# A nanobody against a DUF1330 domain-containing protein

The surface this nanobody covers is mostly helical, with charged side chains flanking a patch of small residues and some strand at its edge. It belongs to a DUF1330 domain-containing protein from a Gammaproteobacteria bacterium. Every structure and binding effect described here is computed, and none is measured.

Target: MAAYVIVNDEVLDEGTFSDFRERIGATVEAHGGRYLVRGGSVEVVEGSWSADRVVVVEFDDVGGARAWLNSPEYTELKQIRERSANANVIVVEGV

Starting nanobody: QVQLQESGGGLVQAGGSLRLSCAASGNTEFISSTGWYRQAPGKEREFVAAIFYDGTTLYADSVKGRFTISRDNAKNTVYLQMNSLKPEDTAVYYCASSYREYWGQGTQVTVSS

The predicted pose of the binder on its target:
Amino acid sequence: MAAYVIVNDEVLDEGTFSDFRERIGATVEAHGGRYLVRGGSVEVVEGSWSADRVVVVEFDDVGGARAWLNSPEYTELKQIRERSANANVIVVEGV
Amino acid sequence: QVQLQESGGGLVQAGGSLRLSCAASGNTEFISSTGWYRQAPGKEREFVAAIFYDGTTLYADSVKGRFTISRDNAKNTVYLQMNSLKPEDTAVYYCASSYREYWGQGTQVTVSS
Repeated sequence: MAAYVIVNDEVLDEGTFSDFRERIGATVEAHGGRYLVRGGSVEVVEGSWSADRVVVVEFDDVGGARAWLNSPEYTELKQIRERSANANVIVVEGV
Repeated sequence: QVQLQESGGGLVQAGGSLRLSCAASGNTEFISSTGWYRQAPGKEREFVAAIFYDGTTLYADSVKGRFTISRDNAKNTVYLQMNSLKPEDTAVYYCASSYREYWGQGTQVTVSS
């Protein structure tokens, strides 16, 4: 079953966050992931949704998604995101 | 704005080596990263390796230990040293910069058994 890593970012420091954004993409691909959404426009249709930037990455399965999230390269870049944005990261299994 | 030119592809026997070059021209001061991708016939383009502005490198699992990416800033050129080549490494190799923003034309690598 496919797995989806979904990220909501509230970007606080665009300069610093840009470094994260430019470097994280290759790490996704190195682990077999593919972007479905990478910071496209967001419209809230119903309810409350606190999301400046949304990312959706598809992996072949949960194992791949977890391998990426636990990788040294992700862990290193996560620190850049943590000092430049508030982020929520979830893994969702597909159909 | 940025132009990329690959070179160094060719035919090589399994177990052999090739070095690919990716020469950049134009507004090269804006290049944040350079990566290598490859595409075999009938397959999707896949990530091979990347080198970032700060010199850190990243490799796909399938090439770790066999391929090395490096950069010569004076020549605005990124290299992919490919050792211990296997027939499954046969593909068109593309360089890309600034995370898939700019692409070269590709260079063919064919590894015969």

Numbering runs sequentially along each chain, without a special antibody scheme. On the target, Gly25, Ala26, Thr27 and Ala30 form the patch of small residues. Around them lie Glu22, Arg23, Glu29 and Glu73 in helices, and Tyr35 and Arg38 in strands. The starting nanobody reaches this surface with all three binding loops (CDRs) and with framework residues Tyr37 and Phe47.

Replacements are always in the nanobody. Each mutant is built from, and compared with, the parent sequence, meaning the best design up to that point.

1. Does the S32R, Y99F mutant retain less affinity than the parent sequence? Result: yes, it is predicted to retain less. In the parent, Ser32 of CDR1 hydrogen-bonds to the target's Glu22, while Tyr99 of CDR3 lies against target residues Gly25, Ala26, Glu29, Tyr35 and Arg38. The mutant has no reliable modelled position on the target. Arginine may be unwelcome near the target's Arg23, but the two replacements cannot be judged separately here.

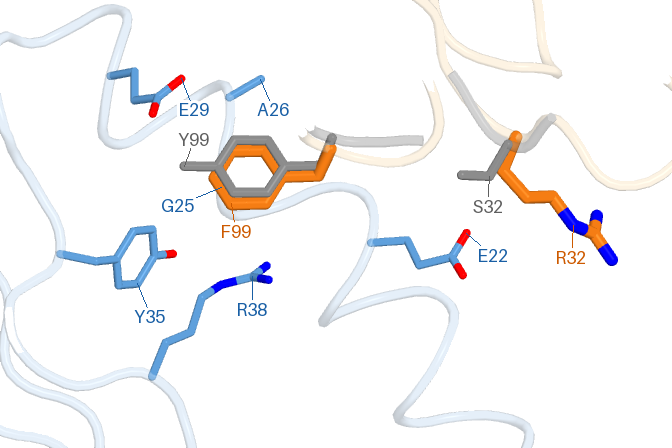
S32R and Y99F with target residues including Glu22, Glu29 and Tyr35, showing old side chains in gray, new ones in orange and the target's in blue. Here and below, any dashes link polar atoms that lie close in one sampled model; the discussion ignores those that don't recur across predictions.

2. What would you anticipate from F52I with Y99W? Result: a large decline in predicted binding. Phe52 in CDR2 rests against the target's Arg23 and Ala26, and isoleucine trades its flat ring for a branched chain. Tryptophan, meanwhile, enlarges the ring beside the target's Gly25. Either could spoil the fit, and the modelled complex is too uncertain to say which.

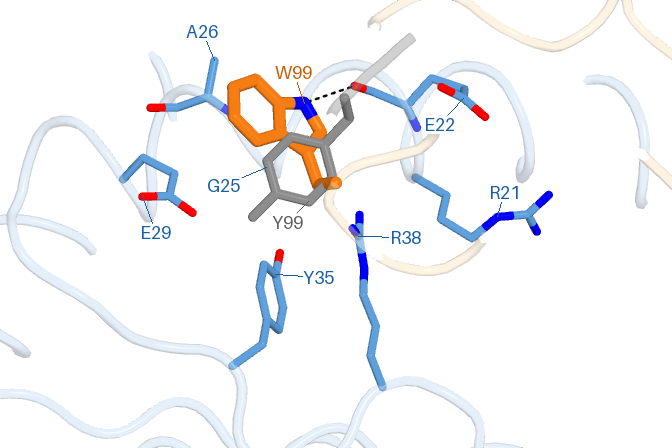
Y99W with the target's Gly25, Ala26, Glu29, Tyr35 and Arg38.

3. Does S33E give the target a stronger partner? Result: yes, a stronger one by prediction, and it becomes the parent sequence. Ser33 in CDR1 has no consistent contact, and Glu33 only grazes the target's Glu22 and Ala26. Elsewhere, the nanobody's Ser32 now meets target Arg23 and its Ser98 meets target Glu22. Against that, its Tyr37 lets go of target Glu29, and its Asp54 comes near the similarly charged target Glu76. The benefit may come from a small resettling of the interface, since the new side chain's own contacts explain little.

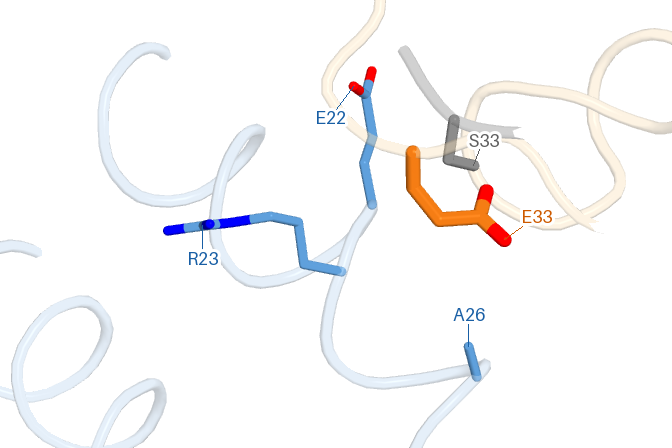
S33E with the target's Glu22, Arg23 and Ala26.

4. Is affinity lower with F52L and D54Q? Result: yes, predicted affinity is far lower. The parent's Phe52 touches the target's Arg23, Ala26 and Thr27, and its Asp54 forms a salt bridge with Arg23. The mutant cannot be placed with confidence. Losing both the ring and the negative charge plausibly costs more than is gained by easing repulsion from the target's Glu76.

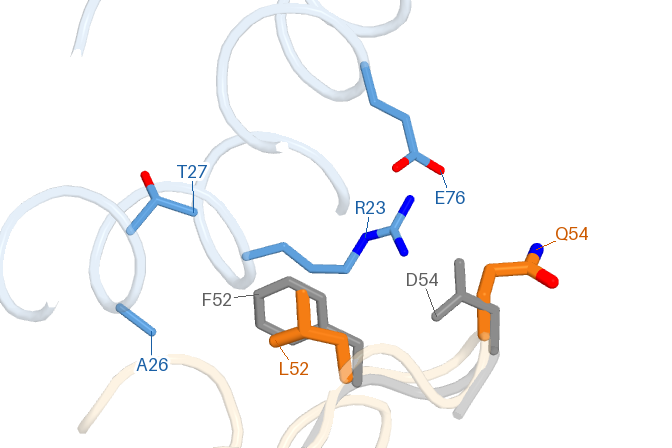
F52L and D54Q overlaid on the parent's pose, with the target's Arg23, Ala26, Thr27 and Glu76.

5. If you tried S32D, what would you expect? Result: a steep decline in computed binding. Ser32 hydrogen-bonds to the target's Glu22 and touches Arg23, so an aspartate here would face both a like and an opposite charge. In this parent sequence repulsion may prevail, although there is no dependable structure to confirm it.

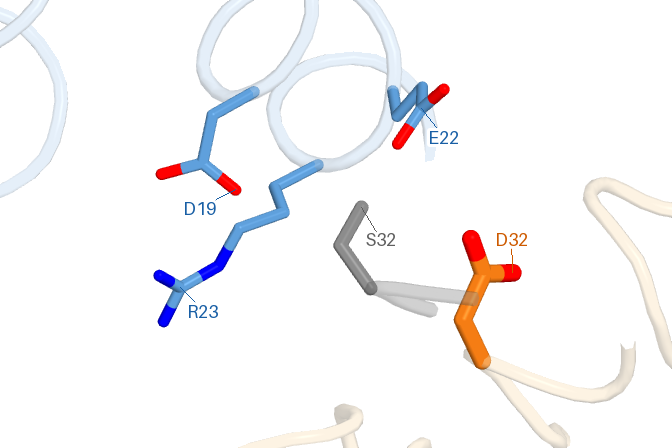
S32D with the target's Asp19, Glu22 and Arg23.

6. Can Y99W alone make a stronger partner? Result: no, the prediction is a much weaker one. In the current parent, Tyr99 also reaches the target's Glu22 and hydrogen-bonds to Glu29. Tryptophan leaves the binding arrangement unresolved. Its larger double ring probably fits poorly between the target's helix and strand residues, so being aromatic is not enough.

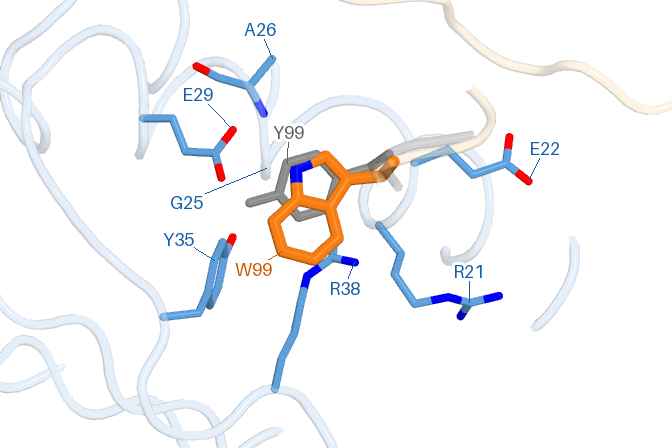
Y99W with the target's Glu22, Gly25, Glu29, Tyr35 and Arg38.

7. Does the Y99R mutant hold less affinity than its parent? Result: yes, much less is predicted. Arginine might seem suited to the target's Glu22 and Glu29, but no trustworthy complex emerges. It gives up the ring that covers the target's Gly25 and Ala26 and brings positive charge toward Arg38, and both are plausible costs.

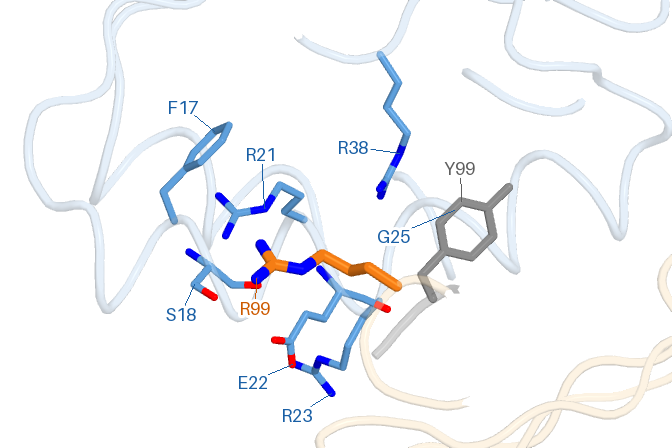
Y99R overlaid on the parent's pose, with the target's Arg21, Glu22, Gly25 and Arg38.

8. What outcome would you expect from E101D? Result: a large decline in predicted binding. Glu101 in CDR3 does nothing at the interface except sit near the like charge of the target's Glu22. Aspartate keeps that charge on a shorter side chain, yet the mutant finds no convincing position. The contacts do not explain this loss.

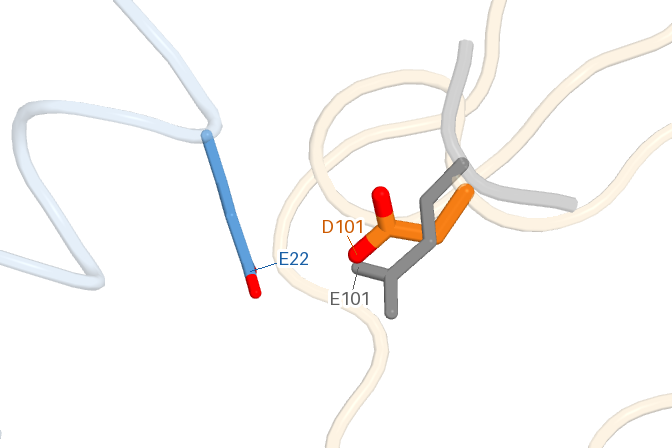
E101D overlaid on the parent's pose, with the target's Glu22.

9. Do S98N and Y99F together give the target a stronger partner? Result: no, the predicted binding is about equivalent, so the parent sequence stays. Asn98 touches the target's Glu22 as Ser98 does. Phe99 keeps most of the tyrosine's packing but loses the Glu22 contact and the hydrogen bond to target Glu29, which now bonds to the nanobody's Tyr37. This suggests that the ring matters more than its hydroxyl, and that Ser32's replacement may have been the larger problem in mutant 1.

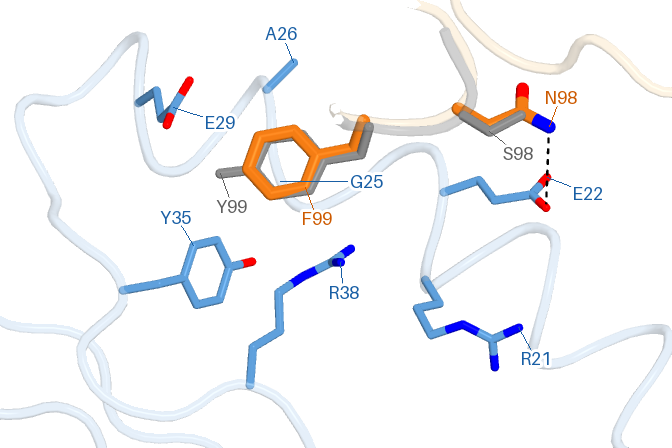
S98N and Y99F with the target's Glu22, Gly25, Glu29, Tyr35 and Arg38.

10. Does the I31H, F52Y mutant retain less affinity? Result: no, it is predicted to hold more, and both replacements carry forward. Neither isoleucine nor histidine at CDR1 position 31 makes a lasting contact. Tyr52 gives up the phenylalanine's contacts with target Ala26 and Thr27, but stays against Arg23 and adds a hydrogen bond to its backbone. That bond is the likeliest source of the gain, though neither replacement is tested alone.

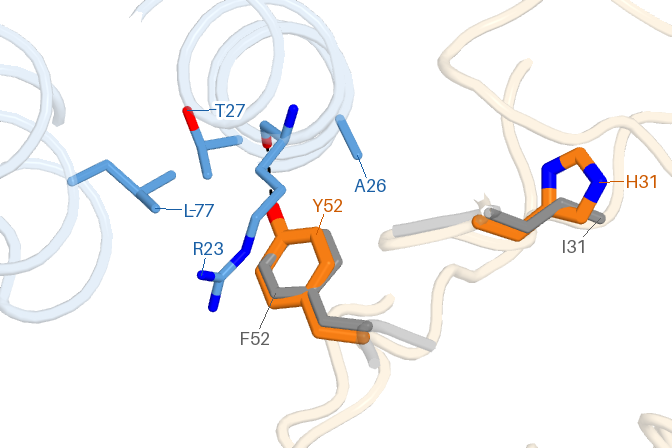
I31H and F52Y with the target's Arg23, Ala26, Thr27 and Leu77.

11. What would you anticipate from S32D combined with S98G? Result: an improvement in predicted binding, making this the new parent sequence. Where Ser32 hydrogen-bonds to target Glu22 and touches Arg23, Asp32 bonds to Glu22 through its backbone and forms a salt bridge with Arg23. Gly98 only brushes Glu22, which gains a hydrogen bond from the backbone of the nanobody's Glu33. The like-charge encounters of nanobody Asp54 with target Glu76 and nanobody Glu101 with target Glu22 disappear. Since S32D alone fares badly in mutant 5, its value seems to depend on context: Gly98 may make room for Glu22, or His31 and Tyr52 may prepare the site.

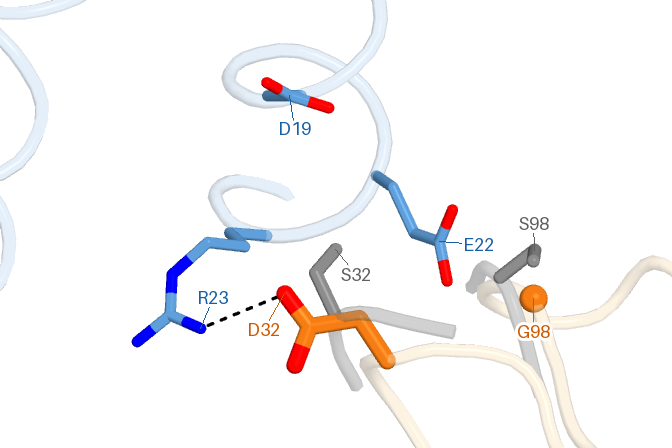
S32D and S98G with the target's Asp19, Glu22 and Arg23.

12. Would H31R with Y52E make a stronger partner? Result: no, a far weaker one is predicted. His31 only skims the target's Glu22, whereas Tyr52 lies on Arg23 and bonds to its backbone. The new charges look complementary to those target residues, but the model cannot settle on a complex. Charge pairing may be a poor substitute for the ring, though Arg31 could also be responsible.

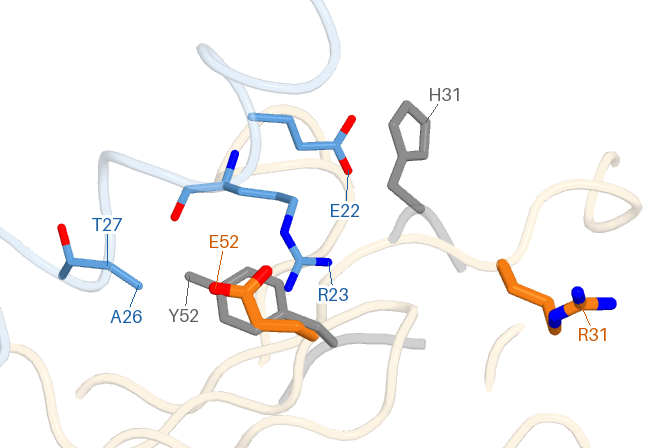
H31R and Y52E overlaid on the parent's pose, with the target's Glu22, Arg23, Ala26 and Thr27.

13. Is affinity reduced by D54E and R100Y? Result: yes, sharply, according to the prediction. The parent has salt bridges from Asp54 to target Arg23 and from Arg100, in CDR3, to target Glu29. Glutamate lengthens the first partner and tyrosine removes the charge of the second. With no reliable mutant structure, disruption of either bridge is a reasonable guess.

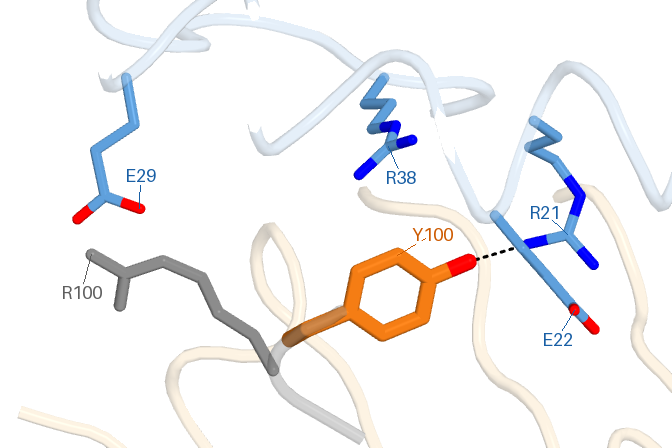
R100Y with the target's Arg21, Glu22, Glu29 and Arg38.

14. If you tried Y52N and Y99D, how would binding respond? Result: with a large predicted decline. Short polar side chains replace the tyrosines that cover the target's Arg23 and its Gly25 and Ala26 patch, and the placement becomes uncertain. Lost packing is a likely cause, and Asp99 may also repel the target's Glu29.

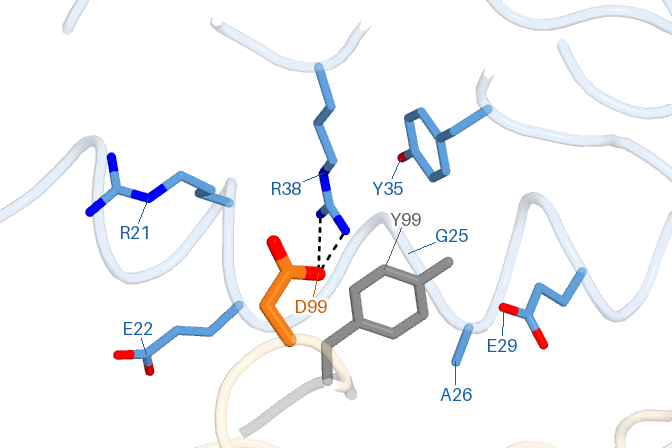
Y99D with the target's Glu22, Gly25, Glu29, Tyr35 and Arg38.

15. Does L58K with R100Q offer the target a stronger partner? Result: no, the computed binding is much weaker. Leu58 in CDR2 nestles against the target's Ala26, Thr27 and Glu73. Lysine might reach Glu73, but it brings charge to a partly nonpolar spot, while Gln100 cannot keep the salt bridge to target Glu29. No clear pose emerges to separate these effects.

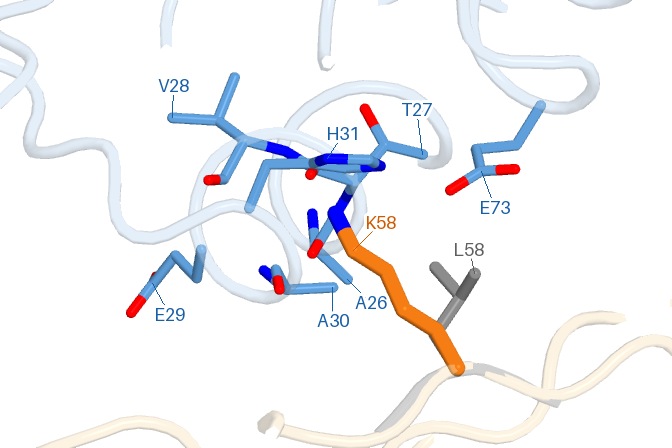
L58K overlaid on the parent's pose, with the target's Ala26, Thr27, Ala30 and Glu73.

16. Does the E33D, G98L mutant retain less affinity? Result: yes, far less in the prediction. Glu33 bonds to the target's Glu22 through its backbone, which aspartate could also do in principle. Gly98 lies just within reach of the same glutamate, so a bulky leucine may crowd it. The mutant's position is too uncertain to check this.

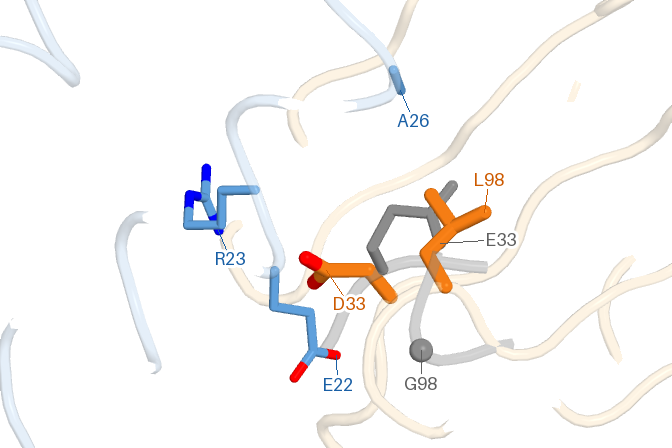
E33D and G98L overlaid on the parent's pose, with the target's Glu22, Arg23 and Ala26.

17. What would you expect from Y52Q with L58F? Result: a marked decline in predicted binding, with no dependable complex. Glutamine can form hydrogen bonds but lacks the flat face that Tyr52 presents to the target's Arg23. Phenylalanine may also be too large for Leu58's place beside target Ala26 and Thr27.

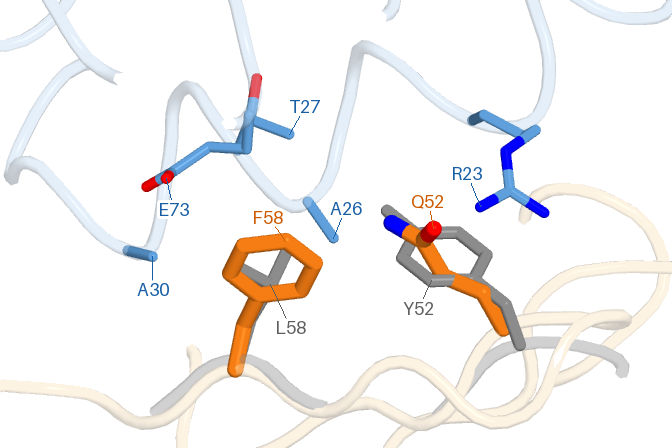
Y52Q and L58F overlaid on the parent's pose, with the target's Arg23, Ala26, Thr27 and Glu73.

18. Can Y52D with L58F give a stronger partner? Result: no, a much weaker one is predicted, again without a settled position. Aspartate offers the target's Arg23 an opposite charge, but removes Tyr52's ring and probably its bond to the target backbone. Because L58F appears both here and in mutant 17, it could equally account for both losses.

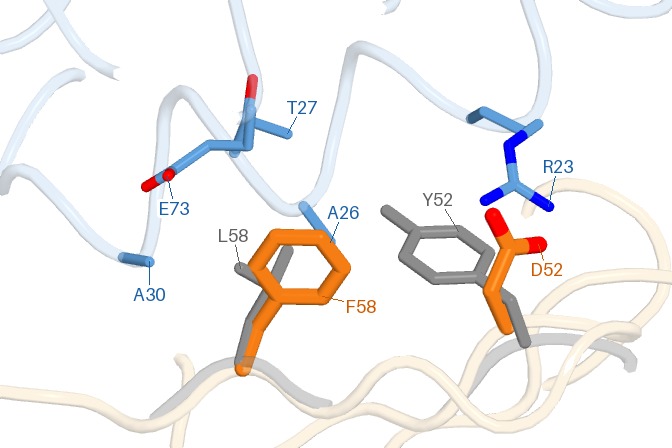
Y52D and L58F overlaid on the parent's pose, with the target's Arg23, Ala26, Thr27 and Glu73.

The best design overall is mutant 11, carrying I31H, S32D, S33E, F52Y and S98G. Its interface is modelled with confidence, and its predicted binding is far better than that of the starting nanobody.

Final nanobody: QVQLQESGGGLVQAGGSLRLSCAASGNTEFHDETGWYRQAPGKEREFVAAIYYDGTTLYADSVKGRFTISRDNAKNTVYLQMNSLKPEDTAVYYCASGYREYWGQGTQVTVSS

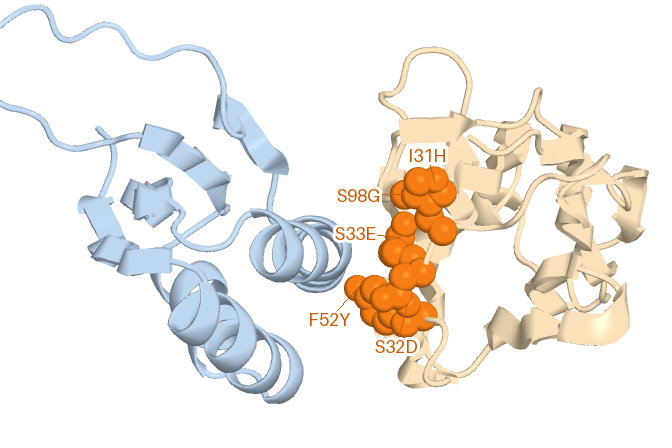
The whole final complex, with the target in pale blue, the nanobody in pale orange and the side chains that differ from the start as orange spheres.

So what does this target want from a binder? The predictions favor rings and nonpolar side chains over its patch of small residues, with matching charges on either side. The nanobody's Phe47 and Leu58 cover the area around target Ala26, and position 99 suits a single six-membered ring, either tyrosine or, alongside Asn98, phenylalanine. Target Arg23 is met by nanobody Asp32, Asp54 and Tyr52, and target Glu29 by Arg100 and Tyr99. Target Glu22 takes hydrogen bonds from the backbone at nanobody positions 32 and 33, with a glycine nearby at 98.

The clearest replacements to avoid, on these predictions, are tryptophan or arginine at 99, aspartate at 101, and Asp32 without the changes that accompany it in the final design. Mutants that lose the ring at 52, replace Leu58 or Arg100, alter Asp54 or put leucine at 98 also fare badly, though each carries a second replacement that may share the blame.